A phenylalanine sits on a helix of Immunity protein 70, from Bacillales, offering an aromatic ring in a site rich in acidic residues. This protein is our target, and the binder is a nanobody. Every structure and binding effect here is inferred by computation, not measured.

Target sequence: MITANEILSIIGDGTFLGRVFNKDVDWDAELDARDEAEFDQTWSSSYNKLEAIDPSEGTVIHEIRETVFKQTFQITQSPDLAGYVSDDFGLIAKAFENKIDIEFVNHLWDSYRKGSFPR

Starting nanobody: EVQLVESGGGLVQAGGSLRLFCAASGFTFGNYAMAWLRQAPGKRREWVADINEFGAPYYADSVKDRFTISRDNAKNTVSLQMNSLKPEDTAIYFCARLKPPFRRKRRRNLESVDYWGQGTQVTVSS

Predicted structure:
Amino acid sequence: MITANEILSIIGDGTFLGRVFNKDVDWDAELDARDEAEFDQTWSSSYNKLEAIDPSEGTVIHEIRETVFKQTFQITQSPDLAGYVSDDFGLIAKAFENKIDIEFVNHLWDSYRKGSFPR
Amino acid sequence: EVQLVESGGGLVQAGGSLRLFCAASGFTFGNYAMAWLRQAPGKRREWVADINEFGAPYYADSVKDRFTISRDNAKNTVSLQMNSLKPEDTAIYFCARLKPPFRRKRRRNLESVDYWGQGTQVTVSS
Repeated sequence: MITANEILSIIGDGTFLGRVFNKDVDWDAELDARDEAEFDQTWSSSYNKLEAIDPSEGTVIHEIRETVFKQTFQITQSPDLAGYVSDDFGLIAKAFENKIDIEFVNHLWDSYRKGSFPR
Repeated sequence: EVQLVESGGGLVQAGGSLRLFCAASGFTFGNYAMAWLRQAPGKRREWVADINEFGAPYYADSVKDRFTISRDNAKNTVSLQMNSLKPEDTAIYFCARLKPPFRRKRRRNLESVDYWGQGTQVTVSS
């Protein structure tokens, strides 16, 4: 389990998210898949669990979220997609910084590491 | 205590412009997405526009290209510039703070709001 500072280092030069998003993909269709009840409810449940443990957003997590938002928007020109990705990294960074092992959150991170948008 | 105070409403003729302001206090403003919603007489409250903490806007189709949402994190304010106003824009306009995480446009609904302002009346005459 890596730290929030290590996540910030990994995403820093833009090649990490470039591998995920520099593709000819129908991103609206990908977001429709994210909207399905099972995925969305699991995401929300993970968020609520972490908020009960730590409701704060520190400066490192805020910087991760902003970096991810801007990089994703630059690559895809989709502010909705950039918002989903920023929310994912906020969730991942909060779980990892607090050393909380949530299977769904680890799956989100593994998807990005493998160059795929989690759906 | 979280407070959202709207101003700038009023009476304007069709084709005119108004600028709404929302002054926020009692929370770390830069960490929250903010929204404008409106409620016309006899209608449900509807989404108008929102802006995330990084400055990215969203607009309902009915106001796209006529309204501009902006934020000033130094002054803790959200603005809504409303141009080319129509009688159907007549409503009470509410500033809202959105629960993190803010959901995508397909799920913009009242459950996303954790704090409301008291609203400001906008009336557009023919």

Numbering is sequential along each chain, not an antibody scheme. The binder's CDR1 loop meets target His62, CDR2 lies against target Arg65 and that phenylalanine, Phe69, and CDR3 reaches target Trp43, Tyr47 and several aspartates. Each variant is made from the template, the best binder so far.

Q: What happens with proline in place of Glu53 and asparagine in place of Phe102?

A: The variant is less likely to bind, by the model. Binder Asn102 gains a backbone hydrogen bond with target Asp87, but Pro53 cannot keep the salt bridge to target Arg65. That loss may outweigh the gain, though neither mutation is tested alone.

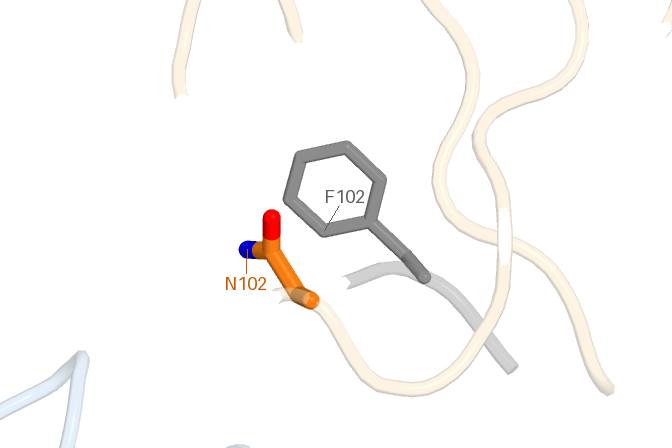
Asparagine in place of Phe102, with the old side chain gray, the new one orange, and no target residue (blue in other close-ups) near enough to draw. The close-ups each come from a single predicted structure, whose polar contacts are dashed; the text follows the consensus of the predictions, so the two can differ.

Q: What about arginine in place of Pro100, in CDR3?

A: This is predicted to boost binding, and the variant becomes the template. Proline only grazes target Tyr47, whereas arginine makes a backbone hydrogen bond with it and a salt bridge to target Glu57. These apparently outweigh the nearby positive charge of target Arg65.

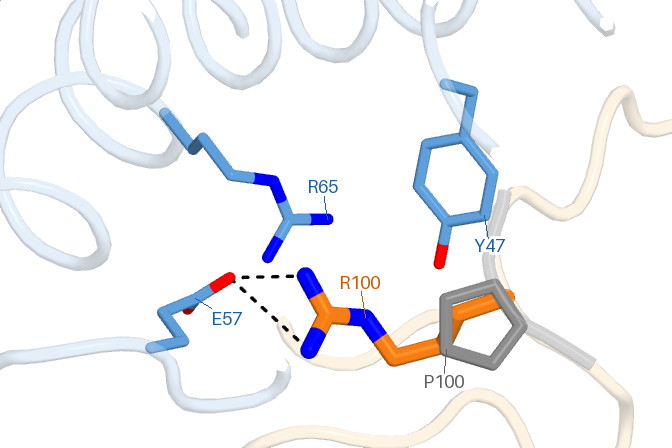
Arginine in place of Pro100, with target Tyr47, Glu57 and Arg65.

Q: How does CDR2 take aspartate in place of Asn52 and leucine in place of Phe54?

A: Binding becomes far less likely, by the model. In the template, Phe54 rests against target Arg65, Glu66 and Phe69, while Asn52 brushes Phe69. The variant cannot be placed reliably on the target, so blaming the lost ring or the added charge would be conjecture.

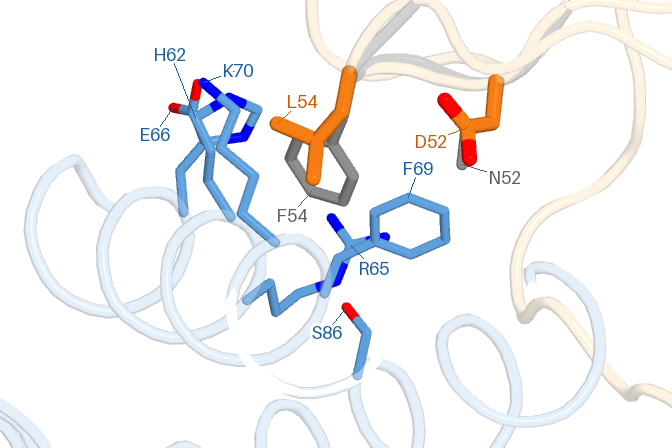
Aspartate in place of Asn52 and leucine in place of Phe54, overlaid on the template's pose near target Arg65, Glu66 and Phe69.

Q: And methionine in place of Asn52, with arginine in place of Phe54?

A: The pair is predicted to diminish binding sharply. Methionine reaches target Phe69 and Pro79, but arginine brings positive charge beside target Arg65. The binder shifts, possibly through repulsion, gaining contacts through its Phe102 but losing others, including the salt bridge from its Arg106 to target Asp32.

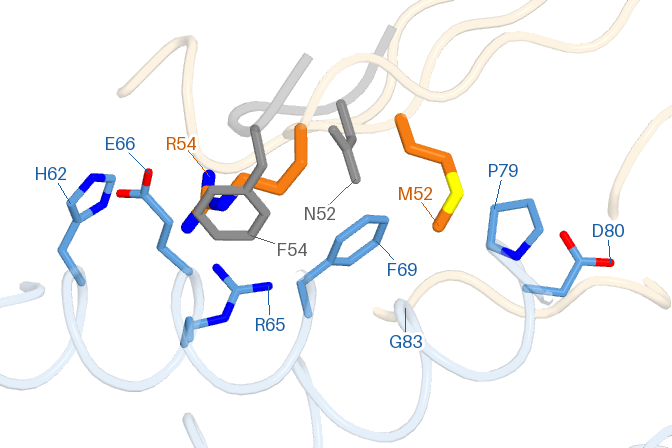
Methionine in place of Asn52 and arginine in place of Phe54, with target Arg65, Glu66, Phe69 and Pro79.

Q: What does methionine in place of Asn31 do in CDR1?

A: Predicted binding is essentially unchanged, and the template stays. A hydrogen bond to target His62 gives way to packing against His62 and target Glu57, seemingly an even trade.

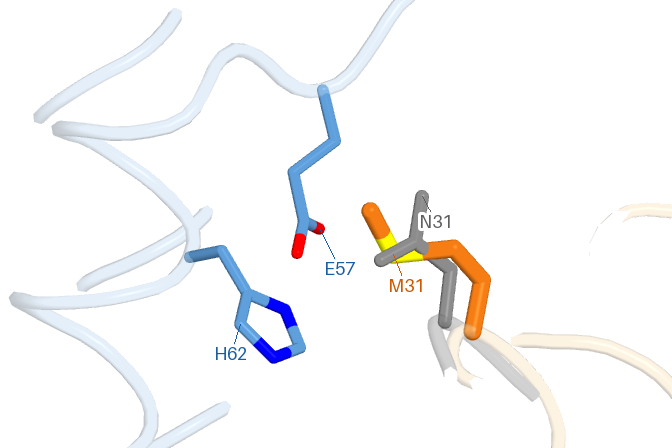
Methionine in place of Asn31, with target Glu57 and His62.

Q: Suppose the binder has isoleucine in place of Asn52 and tyrosine in place of Phe54?

A: The model makes this variant much less likely to bind. Both new side chains touch target Phe69, but tyrosine lacks phenylalanine's contact with target Arg65, and binder Ala56 loses Phe69. Either the added hydroxyl or the branched isoleucine could be unsettling the loop.

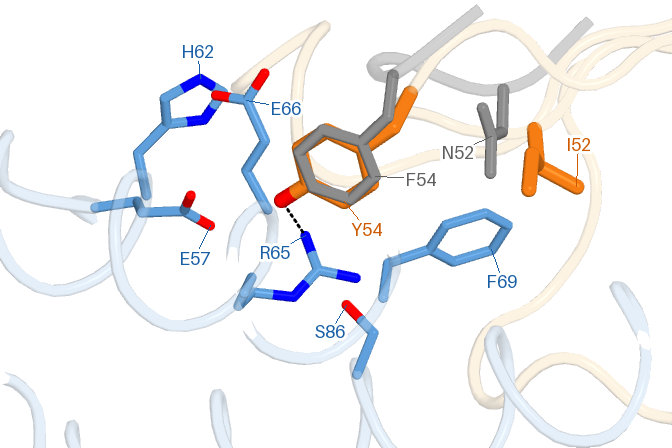
Isoleucine in place of Asn52 and tyrosine in place of Phe54, with target Arg65, Glu66 and Phe69.

Q: What follows from tryptophan in place of Arg100 and leucine in place of Pro101?

A: Together they are predicted to diminish binding. Both touch target Tyr47, and they reach target Ile61, Gly90, Leu91 and Lys94 between them. Gone, however, are arginine's salt bridge and backbone hydrogen bond, and proline's contacts with target Trp43 and Asp87. Hydrophobic bulk seems a poor substitute.

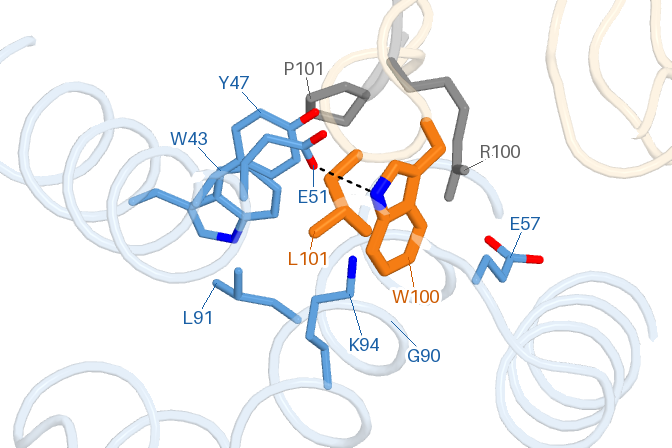
Tryptophan in place of Arg100 and leucine in place of Pro101, with target Trp43, Tyr47, Glu57 and Leu91.

Q: How about aspartate in place of Gly55 and glycine in place of Lys105?

A: The variant is about as likely to bind, by the model, and is not kept. Position 55, in CDR2, has no lasting target contact either way. In CDR3, lysine's packing against target Asp80 dwindles to glycine's faint touch on target Asp80 and Tyr84, suggesting that it contributes little here.

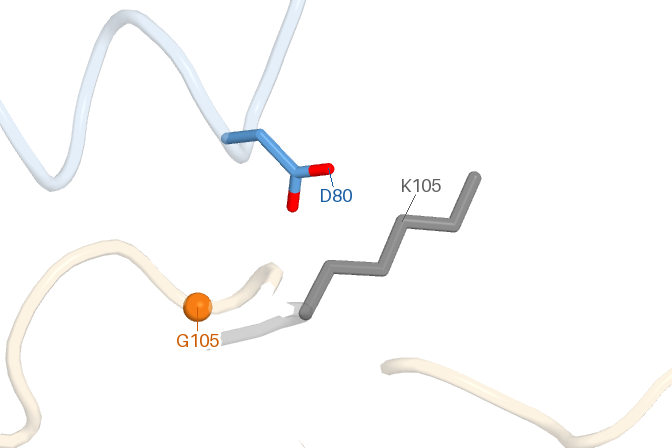
Glycine in place of Lys105, with target Asp80.

Q: What comes of aspartate in place of Asn31 and tyrosine in place of Ala56?

A: A boost in binding is predicted, and both mutations enter the template. In CDR2, alanine touches only target Phe69, while tyrosine extends to target Phe73 and Pro79. Aspartate keeps the hydrogen bond to target His62 but sits near the like-charged target Glu57. Wider hydrophobic coverage is the plausible gain, although this variant does not isolate it.

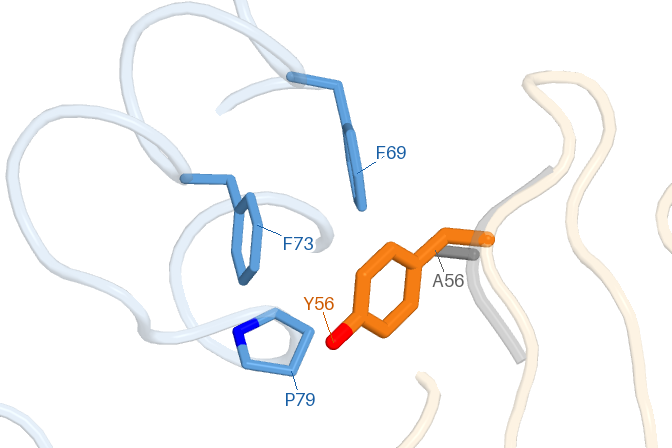
Tyrosine in place of Ala56, with target Phe69, Phe73 and Pro79.

Q: How does serine in place of Pro101 fare?

A: It is predicted to diminish binding. Serine keeps target Tyr47 but loses target Trp43, suggesting that proline's nonpolar ring better suits these aromatics. The salt bridge to target Asp40 also passes from binder Arg103 to Arg104.

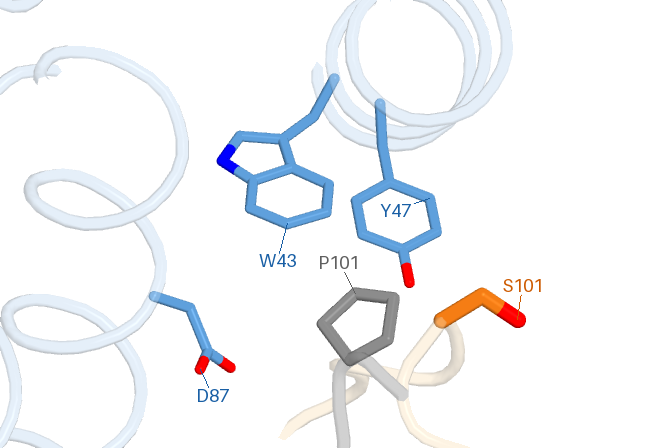
Serine in place of Pro101, with target Trp43, Tyr47 and Asp87.

Q: What of glutamate in place of Asn52?

A: By the model, this variant is less likely to bind. Glutamate makes fuller contact with target Phe69 and the CDR3 arginines gain polar interactions, while binder Glu53 loses touch with target His62. These contacts do not readily explain the result.

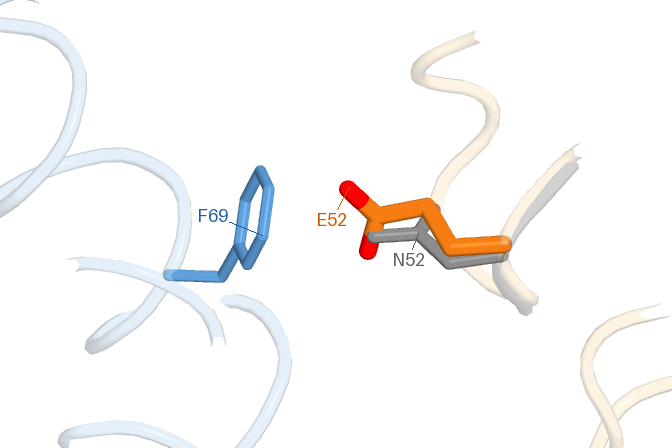
Glutamate in place of Asn52, with target Phe69.

Q: And leucine in place of Arg100?

A: Predicted binding diminishes. Leucine merely skims target Tyr47, with no hydrogen bond to it and no salt bridge to target Glu57. Among other rearrangements, binder Asp31 loses its hydrogen bond to target His62. Proline, tryptophan and leucine all lack arginine's charge, which probably matters here.

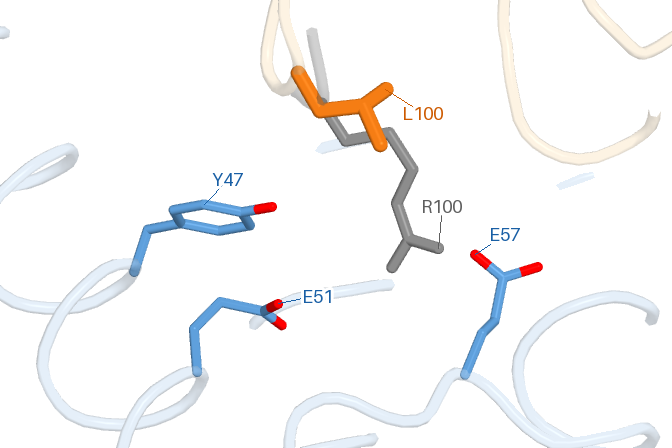
Leucine in place of Arg100, with target Tyr47, Glu51 and Glu57.

Q: What happens with isoleucine in place of Tyr56 and valine in place of Arg104?

A: The model finds binding less likely. Isoleucine retains target Phe69 but misses target Phe73 and Pro79. Valine gives up only arginine's glancing contacts with target Phe69 and Asp80, so the lost tyrosine ring is the likelier cause, though unproven.

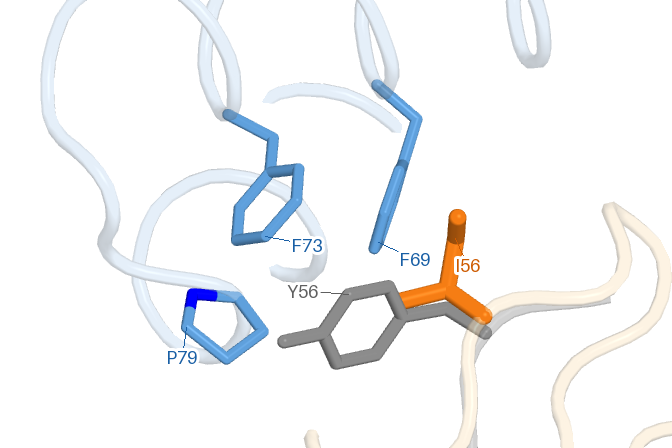
Isoleucine in place of Tyr56, with target Phe69, Phe73 and Pro79.

Q: What does aspartate in place of Tyr56 do?

A: This mutation is predicted to diminish binding. Like alanine and isoleucine, aspartate reaches only target Phe69, and binder Asp31 also loses its hydrogen bond to target His62. The result supports the idea that this hydrophobic patch favors a broad ring.

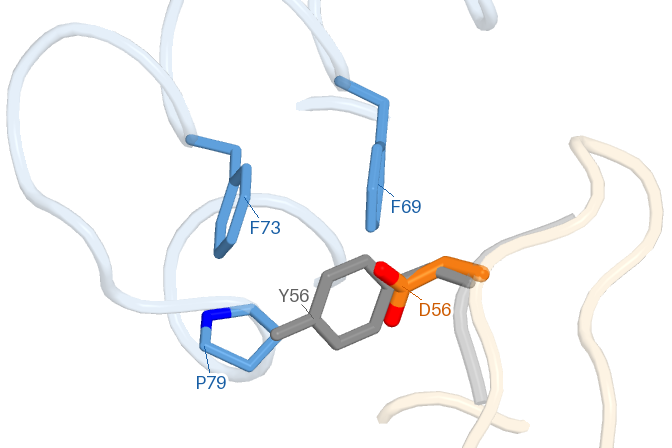
Aspartate in place of Tyr56, with target Phe69, Phe73 and Pro79.

Q: How about leucine in place of Asp31 and asparagine in place of Arg103?

A: The variant is more likely to bind, by the model, and becomes the template. Leucine trades the hydrogen bond to target His62 for packing against it and target Glu57. In CDR3, asparagine gives up arginine's salt bridge to target Asp40 and contact with target Tyr84, but settles against target Gly83 and makes a backbone hydrogen bond with target Asp87. Binder Arg104 gains a backbone hydrogen bond with Tyr84. Removing like charges near target Glu57 and Arg34 may help, but neither mutation can claim the credit alone.

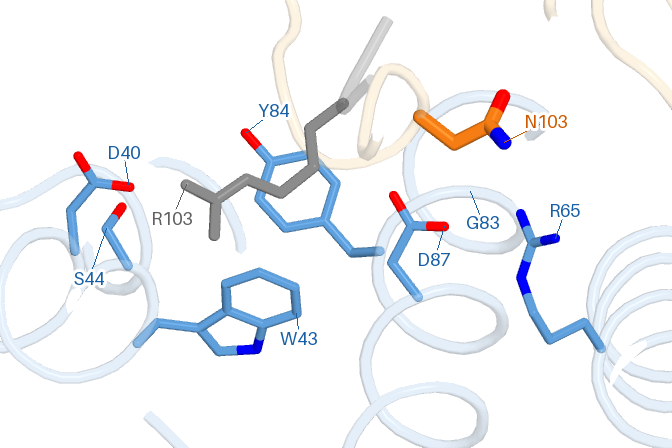
Asparagine in place of Arg103, with target Asp40, Gly83, Tyr84 and Asp87.

This variant is the best overall, and far more likely to bind than the starting nanobody, by the model. It carries Leu31, Tyr56, Arg100 and Asn103.

Final nanobody: EVQLVESGGGLVQAGGSLRLFCAASGFTFGLYAMAWLRQAPGKRREWVADINEFGYPYYADSVKDRFTISRDNAKNTVSLQMNSLKPEDTAIYFCARLKRPFNRKRRRNLESVDYWGQGTQVTVSS

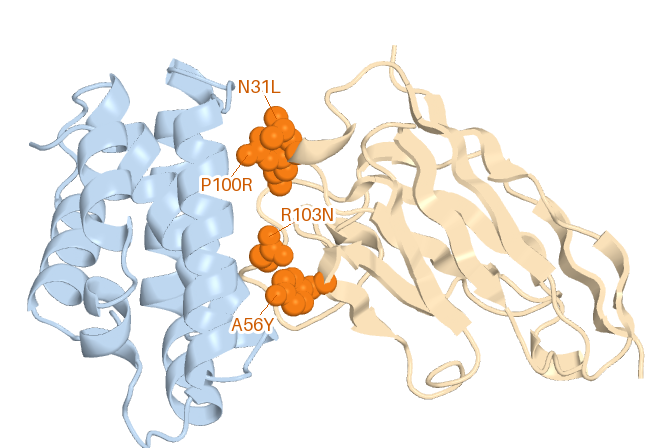
The final complex, with the target pale blue, the binder pale orange, and side chains that differ from the start as orange spheres.

For this target, the predictions favor aromatic rings in CDR2: binder Phe54 against target Arg65, Glu66 and Phe69, and binder Tyr56 across target Phe69 and Phe73. Beside them, binder Glu53 supplies a negative partner for Arg65. In CDR1, an uncharged side chain such as leucine at position 31 appears to suit target Glu57 and His62, although methionine alone brings no predicted gain over asparagine.

In CDR3, they favor a positive Arg100 facing target Glu57, a compact Pro101 against target Trp43 and Tyr47, and a neutral, polar Asn103 near target Gly83 and Asp87. In the final model, binder Arg104 and Lys105 pair with target Asp40, and binder Arg106 with target Asp32 and Asp35, though the lysine seems dispensable in an earlier template.

The predictions disfavor nonpolar residues at binder position 100, serine at 101, smaller side chains at 56 and glutamate at 52. Above all, they favor leaving binder Asn52 and Phe54 as they are, since every variant that replaces both is predicted to diminish binding greatly.